Mutating a nanobody against a BamD-like domain

The starting nanobody covered a mostly helical surface with adjoining loops, where aromatic and aliphatic side chains lay among charged and polar ones. That surface belongs to an outer membrane lipoprotein BamD-like domain-containing protein from unclassified Elusimicrobiota. All structures and binding effects here are computed estimates that experiments would have to confirm.

Target sequence: MKKLIVLVLIFGGLWSYASRRFNFSDILAYAKKHQSSSWAPKVVYSVGLVYYQRAEYAKSQEAFTQLLTDYPTGQYTPKALLRLSEVAEETRDFEAARTALSRFFEEYPDHPDIQLAQKRYELVRNH

Starting nanobody: QVQLQESGGGLVQPGGSLRLSCAASGSISDGDIVGWYRQAPGKQREPVAISLDSRHPSYAEPVKGRFTISRDNAQNKVYLQMNSLKPEDTAVYYCWLLQPGSSSPSWGQGTQVTVSS

This is the structural model for those sequences.
């Protein structure tokens, strides 16, 4: 038990370190080259999410902006708006956070994540 | 669930004005998000105006400068002032309300606006 726990923590630590060094720019470029493919918006969204989880907010914003540019409508488009509001909140750009959420409410008034969007708005509305 | 009822629609000539009203069956507070949407025959419903709070009204590009969203929380009403109306504004107009903690937004039944000479 103790040896397995230590191995898991070491492997998790090495994986976290290696993942932080990996640059997904080639993956984003490949996805853009194949932007009509059904898999491409999911890959761009996933890259944006990984950068966000690593606190690489500029790269996260770049990925979600690419998604919104290449897919102004689509399955991942409203999710990317929510993620951009989260990126803006983390950088304390509360006007940008409110702007992304405003677009979500305007374009997706019946979206299943509407309550999540409202909870995010409550966090930023008074800043 | 709050119920919404629109009124104030009708027939108006191009260049005319109308004021739509949306009455809520429950309280409207500053924390509520309110909006107006419209649907023309054979078209998808589209946003017209949304008010996150009195500081940040947002308008669809075709109506900017002509329409104004406002609310009267004391009377539980939301308004849409429509000026310089055009035939392209002909649609059914819907009120929309999202309350904190609500499971889903509320929609009104709609009011017809017809702009025709």
């Amino acid at each position: 038990m103790k040896k397995l726990i230590v191995l898991v923590l070491i492997f998790g630590g090495l994986w976290s370190y290696a993942s932080r060094r990996f640059n997904f720019s080639d993956i984003l470029a490949y996805a853009k080259k194949h932007q009509s493919s059904s898999w491409a918006p999911k890959v761009v969204y996933s890259v944006g999410l990984v950068y966000y989880q690593r606190a690489e907010y500029a790269k996260s914003q770049e990925a979600f902006t690419q998604l919104l540019t290449d897919y102004p409508t689509g399955q991942y488009t409203p999710k990317a708006l929510l993620r951009l509001s989260e990126v803006a909140e983390e950088t304390r750009d509360f006007e940008a956070a409110r702007t992304a959420l405003s677009r979500f409410f305007e374009e997706y008034p019946d979206h299943p994540d509407i309550q999540l969007a409202q909870k995010r708005y409550e966090l930023v509305r008074n800043h | 669930q709050v119920q919404l009822q629109e009124s104030g629609g009708g027939l108006v000539q191009p260049g005319g004005s109308l004021r739509l009203s949306c009455a809520a069956s429950g309280s409207i507070s500053d924390g509520d998000i309110v909006g107006w949407y419209r649907q023309a025959p054979g078209k998808q419903r589209e946003p017209v105006a949304i008010s996150l709070d009195s500081r940040h009204p947002s308008y669809a590009e075709p109506v900017k400068g002509r329409f104004t969203i406002s609310r009267d929380n004391a009377q539980n009403k939301v308004y849409l002032q429509m000026n310089s109306l055009k035939p392209e504004d002909t649609a059914v107009y819907y009120c929309w309300l999202l309350q904190p903690g609500s499971s889903s937004p509320s929609w009104g039944q709609g009011t017809q606006v017809t702009v025709s000479s």

Numbering is sequential along each chain rather than following an antibody scheme. At the start, the binder's Ile33, Leu52, Trp96 and Leu98 gathered around target Phe105, while its framework Arg45 and Trp107 met target Asp110. Each design added mutations to the best binder so far, the working design, and was compared with it.

1. Arg55Glu + Ser103Lys. Arg55 in CDR2 grazed target Arg125, and Ser103 in CDR3 made a backbone hydrogen bond to target Gln115. Our model estimated that the pair boosted binding, and it became the working design. Neither new residue held a steady contact, but binder Gly31 and Ile33 now engaged target Gln118, and binder Gln99 reached target Gln115. Removing a positive charge near Arg125 may have helped, though neither mutation was tested alone.

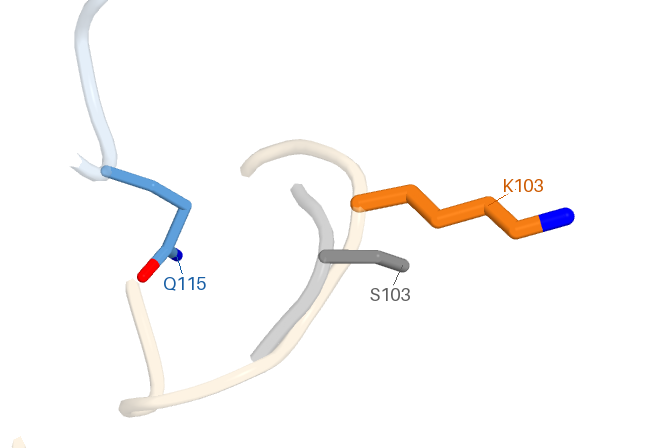
Ser103Lys beside target Gln115, with the old side chain gray, the new one orange and target residues blue. Dashes in these pictures mark polar contacts in a single prediction; the text counts only contacts that most of the models share.

2. Asp32Gln + Trp96Leu. Asp32 in CDR1 only brushed target Gln118. Trp96 in CDR3 lay against target Phe105, Pro109 and Ile114 and hydrogen-bonded to the Pro109 backbone. The predicted interaction lost strength against the working design. Gln32 had no steady partner, Leu96 retained only Pro109, and contacts with Gln118 fell away elsewhere. Leucine lacks tryptophan's broad ring and NH donor, a plausible cause, although Gln32 may have contributed.

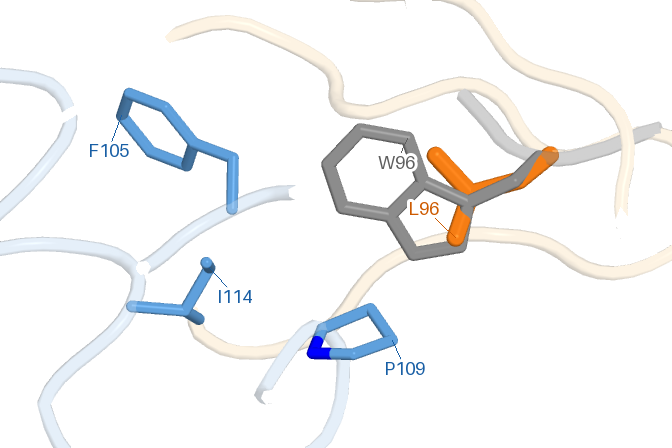
Trp96Leu with target Phe105, Pro109 and Ile114.

3. Pro100Gln + Gly101Ser. In CDR3, Pro100 rested on target Gln118, and the Gly101 backbone bonded to target Gln115. The computed effect on binding was roughly null, so the working design stayed. Gln100 found a hydrogen bond to target Glu122, while Ser101 made no lasting contact and binder Leu98 slipped off target Phe105. The gain and the losses may have cancelled.

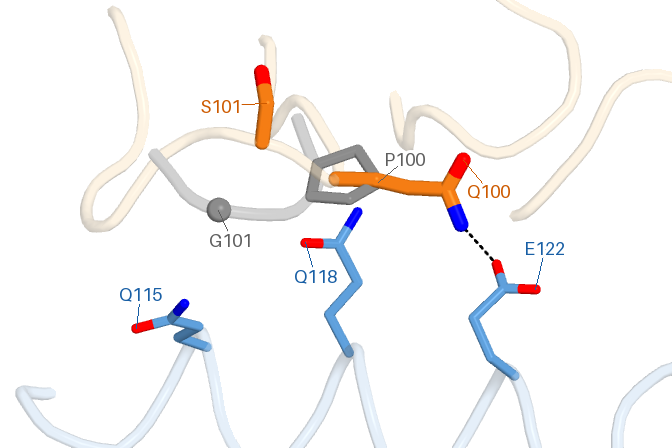
Pro100Gln + Gly101Ser with target Gln115, Gln118 and Glu122.

4. Ser102Ala. The binder's Ser102, in CDR3, hydrogen-bonded to target Gln115 through both backbone and side chain. In this variant the modelled interaction was weakened. Alanine kept only the backbone bond, and binder Gln99 and Pro100 lost their contacts with target Gln115 and Gln118. The hydroxyl probably helped hold this stretch of loop against the helix.

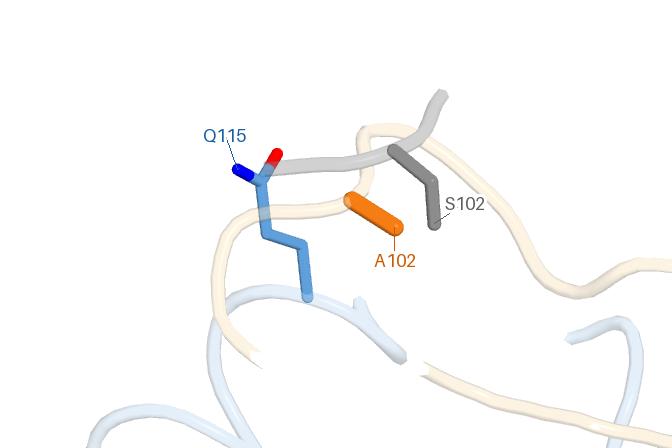
Ser102Ala beside target Gln115.

5. Gly31Ser + Gly101Ser. These glycines made backbone hydrogen bonds, Gly31 in CDR1 to target Gln118 and Gly101 to target Gln115. Predicted affinity about matched the working design, and the pair was not kept. Ser31 preserved its backbone bond, suggesting room for a small side chain. Ser101 again had no steady contact, and binder Ser102 lost its side-chain bond to Gln115. The contacts do not explain why that loss seemed harmless here.

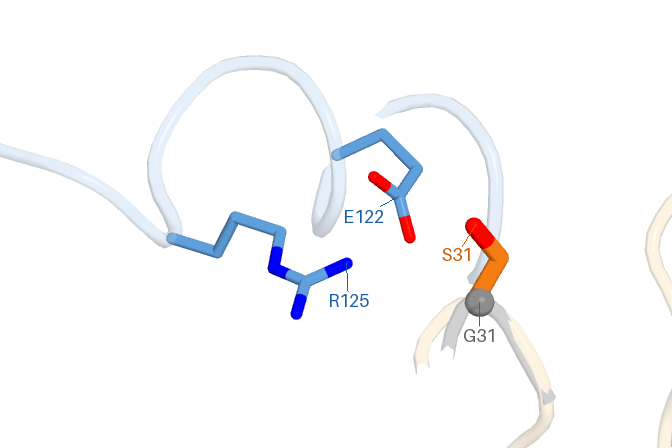
Gly31Ser with target Glu122 and Arg125.

6. Asp53Asn + Leu98Ile. Asp53 in CDR2 hydrogen-bonded to target Tyr121 and formed a salt bridge with target Arg125. Leu98 in CDR3 touched target Phe105, Ile114 and Gln118, with a backbone bond to the last. Our model estimated that these mutations diminished binding. Neutral Asn53 kept the hydrogen bond but not the salt bridge, and Ile98, which branches closer to the backbone, no longer reached Phe105. Either loss could have been responsible.

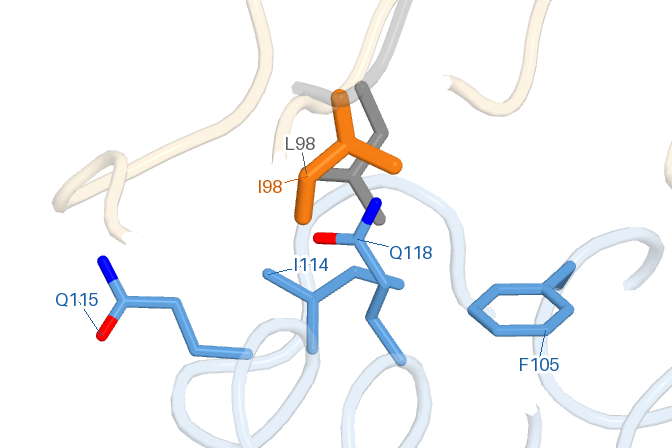
Leu98Ile with target Phe105, Ile114, Gln115 and Gln118.

7. Trp96Ile. This mutation on its own replaced the ring that spanned target Phe105, Pro109 and Ile114 and bonded to the Pro109 backbone. The predicted interaction fell far below that of the working design. The model could not place the binder reliably, so there were no new contacts to read. Together with design 2, this suggested that a smaller aliphatic side chain cannot replace the indole's surface and hydrogen bond.

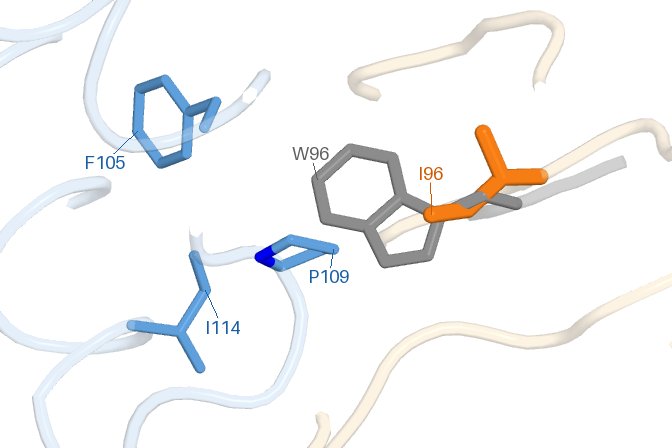
Trp96Ile with target Phe105, Pro109 and Ile114.

8. Ser54Glu. Ser54 in CDR2 had no regular partner on the target. The estimated effect on binding was essentially null, and the serine stayed. Glutamate found no partner either, so the added charge was probably too far from the target to matter.

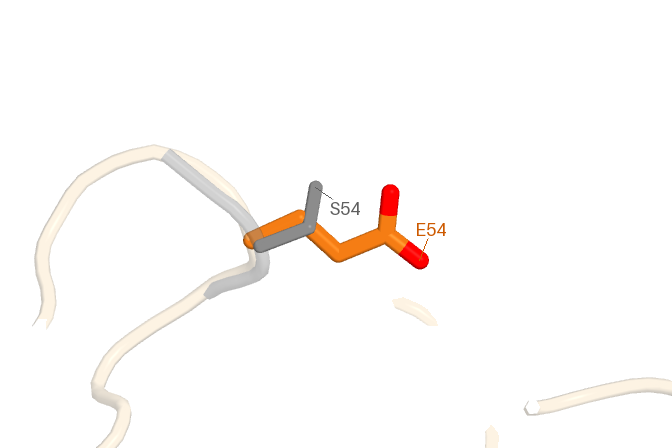
Ser54Glu, with no target residue close enough to be drawn.

9. Gly31Arg. Gly31 contributed a backbone hydrogen bond to target Gln118. With arginine there, the computed interaction was weakened. Arg31 formed a salt bridge with target Glu122, but it sat near the positive target Arg125 and gave up the backbone bond. Other contacts shifted, with binder Ile33 leaving Gln118 and binder Ser58 leaving target Glu106. Since serine had been tolerated, arginine's bulk and charge likely cost more than the salt bridge returned.

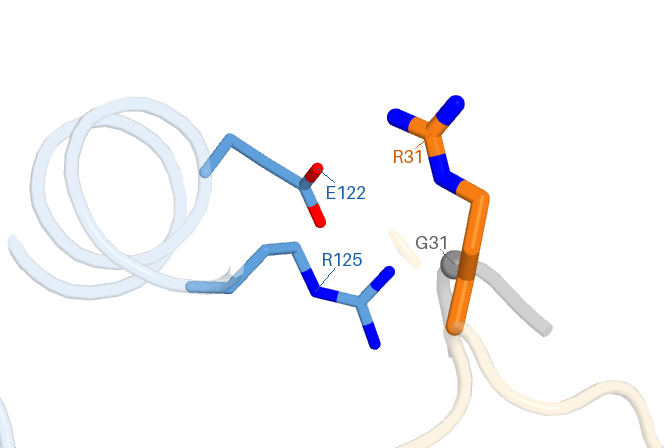
Gly31Arg with target Glu122 and Arg125.

10. Gly101Tyr + Pro105Tyr. The Gly101 backbone bonded to target Gln115, while the binder's Pro105 in CDR3 skimmed target Pro109, Asp110 and Ile114. Predicted affinity decreased sharply relative to the working design. The binder moved to a different pose, where Tyr101 had no steady contact and Tyr105 met target Phe24, Val50, Tyr51, Arg54 and Glu56. The bulky rings may have disrupted the loop's original fit, and the new contacts evidently did not compensate.

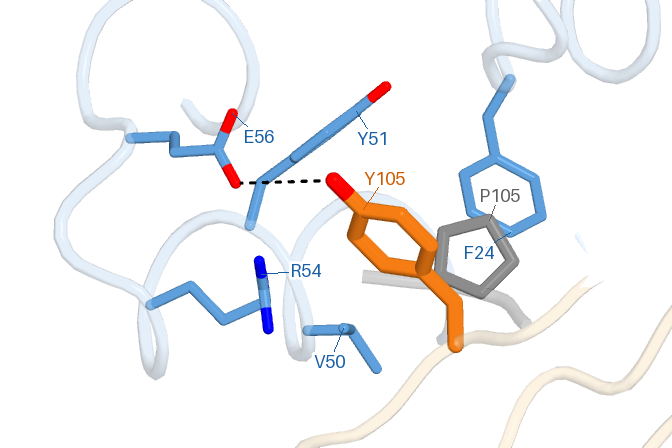
Pro105Tyr with target Phe24, Val50, Tyr51, Arg54 and Glu56, the old binder laid onto the new pose.

11. Asp53Leu + Pro105Leu. Asp53 engaged target Tyr121 and Arg125, and binder Pro105 lay lightly against the target around Pro109. Our model estimated that the pair greatly diminished binding. The pose changed again, leaving Leu53 without a partner and Leu105 on target Phe22 and Phe24. Leucine cannot make aspartate's polar bonds, and losing proline may have loosened CDR3, but the effects could not be separated.

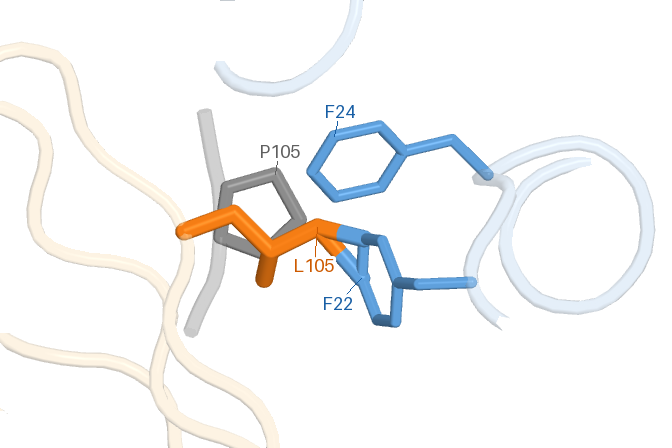
Pro105Leu with target Phe22 and Phe24, the old binder laid onto the new pose.

12. Gln99Leu. Gln99 in CDR3 made a backbone hydrogen bond to target Gln115. The variant's modelled interaction was weaker than the working design's. Leu99 only grazed target Gln118, while binder Gly31 and Pro100 lost hold of that residue and binder Ser102 lost its side-chain bond to Gln115. Although the original contact used the backbone, the glutamine side chain may have supported the loop shape that allowed it.

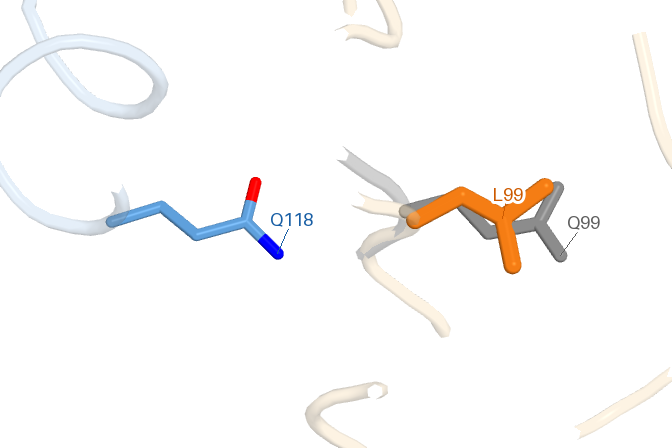
Gln99Leu beside target Gln118.

13. Asp32Glu + Ile33Leu. In CDR1, Asp32 made slight contact with target Gln118, and Ile33 nestled against target Phe105 and Gln118. The predicted effect on binding was strongly unfavorable. No dependable pose emerged, so contacts could not explain the result. Both mutations conserved chemistry, which hints that exact shape mattered at one or both positions.

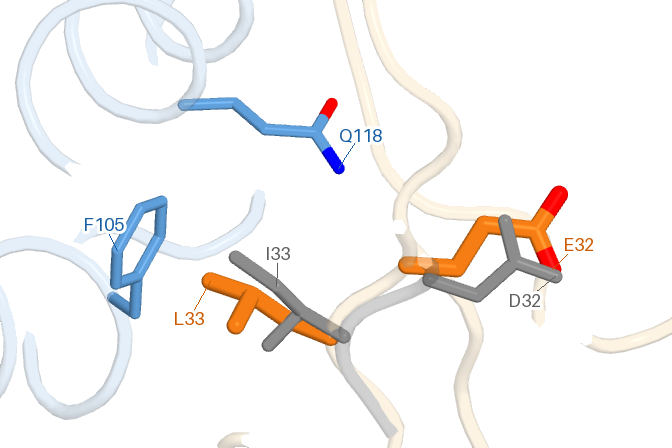
Asp32Glu + Ile33Leu with target Phe105 and Gln118, the variant laid onto the earlier design's pose.

14. Leu98Trp + Gly101Ala. Binder Leu98 sat among target Phe105, Ile114 and Gln118, and Gly101 bonded to target Gln115. In this variant the computed interaction was greatly weakened. Trp98 touched Ile114, Gln115 and Gln118 but lost Phe105 and the backbone bond to Gln118. The backbone bonds from binder positions 99, 101 and 102 to Gln115 also vanished. Serine had been tolerated at 101, so a poorly fitting tryptophan seems the likelier cause.

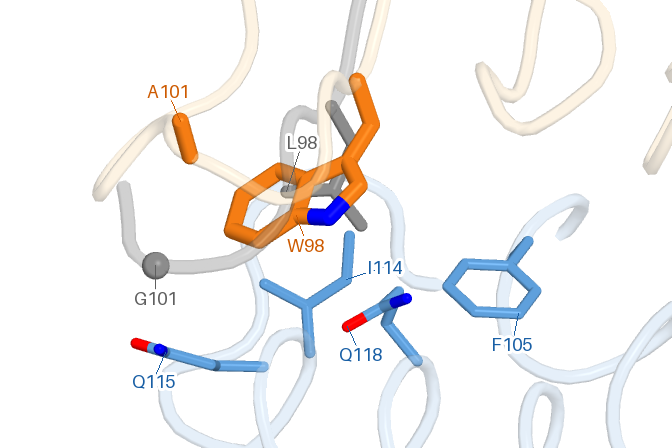
Leu98Trp + Gly101Ala with target Phe105, Ile114, Gln115 and Gln118.

15. His56Arg. His56 in CDR2 just reached target Tyr121. Predicted affinity increased, and this variant became the working design. Arg56 hydrogen-bonded to Tyr121 and the backbone of target Arg125, and lay against target Arg98. Its reach and hydrogen-bond donors apparently outweighed both the like charge of Arg98 and the loss of binder Gly101's bond to target Gln115.

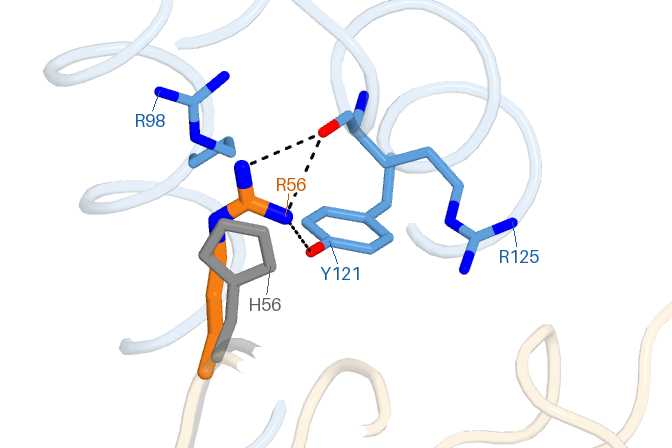
His56Arg with target Arg98, Tyr121 and Arg125.

16. Ser58His + Ser102Ala. Ser58 in CDR2 hydrogen-bonded to target Glu106, and binder Ser102 held target Gln115 by backbone and side chain. Our model estimated that the pair reduced binding. His58 rested on the target's own Ser102 without bonding to Glu106, and binder Ala102 kept only its backbone bond. Ser102Ala had been unfavorable alone, so histidine was not necessarily at fault.

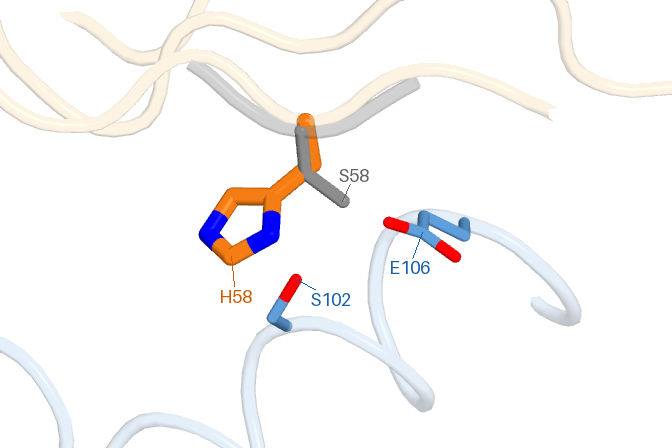
Ser58His with target Ser102 and Glu106.

17. Leu98Val + Pro105Ala. Binder Leu98 contacted target Phe105, Ile114 and Gln118, while binder Pro105 brushed target Pro109, Asp110 and Ile114. The predicted interaction lost much of the working design's strength. Val98 touched only Gln118, without the backbone bond, and Ala105 remained peripheral. Valine was probably too short to reach the hydrophobic patch, although removing proline may also have mattered.

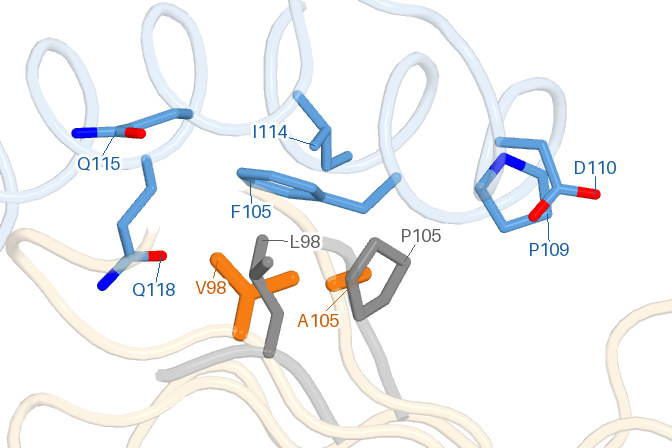
Leu98Val + Pro105Ala with target Phe105, Pro109, Asp110, Ile114, Gln115 and Gln118.

18. Pro57Thr + Ser58His. Pro57 in CDR2 had no steady target contact, and Ser58 bonded to target Glu106. The computed effect on binding was favorable, and the pair was carried forward. Thr57 stayed clear of the target, while His58 both hydrogen-bonded to Glu106 and lay against it. Unlike design 16, this one kept binder Ser102 and replaced the neighboring proline, which may have let the histidine settle. Neither mutation can take sole credit.

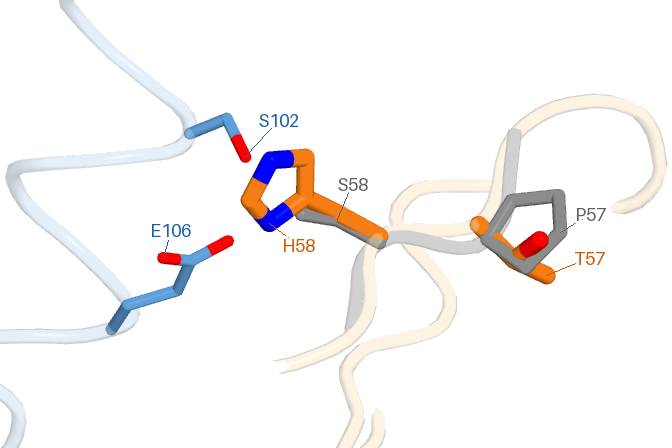
Pro57Thr + Ser58His with target Ser102 and Glu106.

Design 18 was the best overall, carrying Arg55Glu + His56Arg + Pro57Thr + Ser58His + Ser103Lys. It was predicted to bind far better than the starting nanobody, with a confidently modelled interface.

Final nanobody: QVQLQESGGGLVQPGGSLRLSCAASGSISDGDIVGWYRQAPGKQREPVAISLDSERTHYAEPVKGRFTISRDNAQNKVYLQMNSLKPEDTAVYYCWLLQPGSKSPSWGQGTQVTVSS

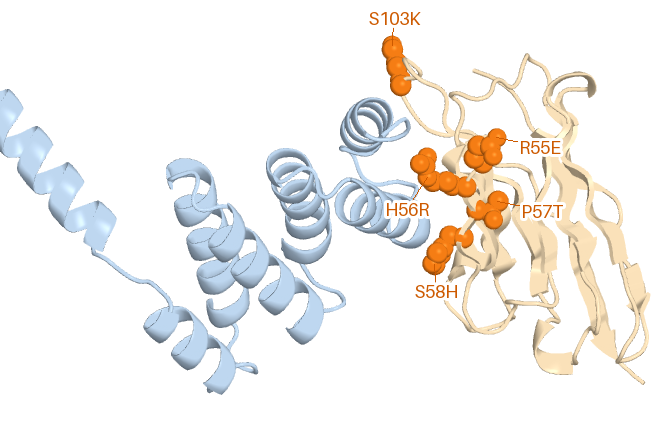
The whole final complex, with the target pale blue, the binder pale orange and side chains that differ from the start as orange spheres.

For this target, the predictions favored a closely fitted hydrophobic center: binder Trp96 across target Phe105, Pro109 and Ile114, with Leu98, Ile33, Ile50 and Leu52 also meeting Phe105. Smaller aliphatics at 96 fared poorly, as did every pair that altered Leu98 or Ile33. The binder's framework Tyr37, Arg45 and Trp107 covered the target's Pro109 and Asp110 loop, though they were never varied.

Around that center, the predictions favored polar contacts and a preserved loop shape. That meant binder Gln99 and the Ser102 hydroxyl for target Gln115, a small residue at binder position 31 for target Gln118, and binder Asp53 near target Tyr121. CDR2 offered the most room for gains, with a long hydrogen-bond donor at 56 reaching the target Arg125 backbone, and histidine at 58, alongside Thr57, meeting target Glu106. The predictions argued against arginine at binder position 31 and bulk at 98. They also urged caution with binder Pro105, since every pair that replaced it fared much worse despite its light contact.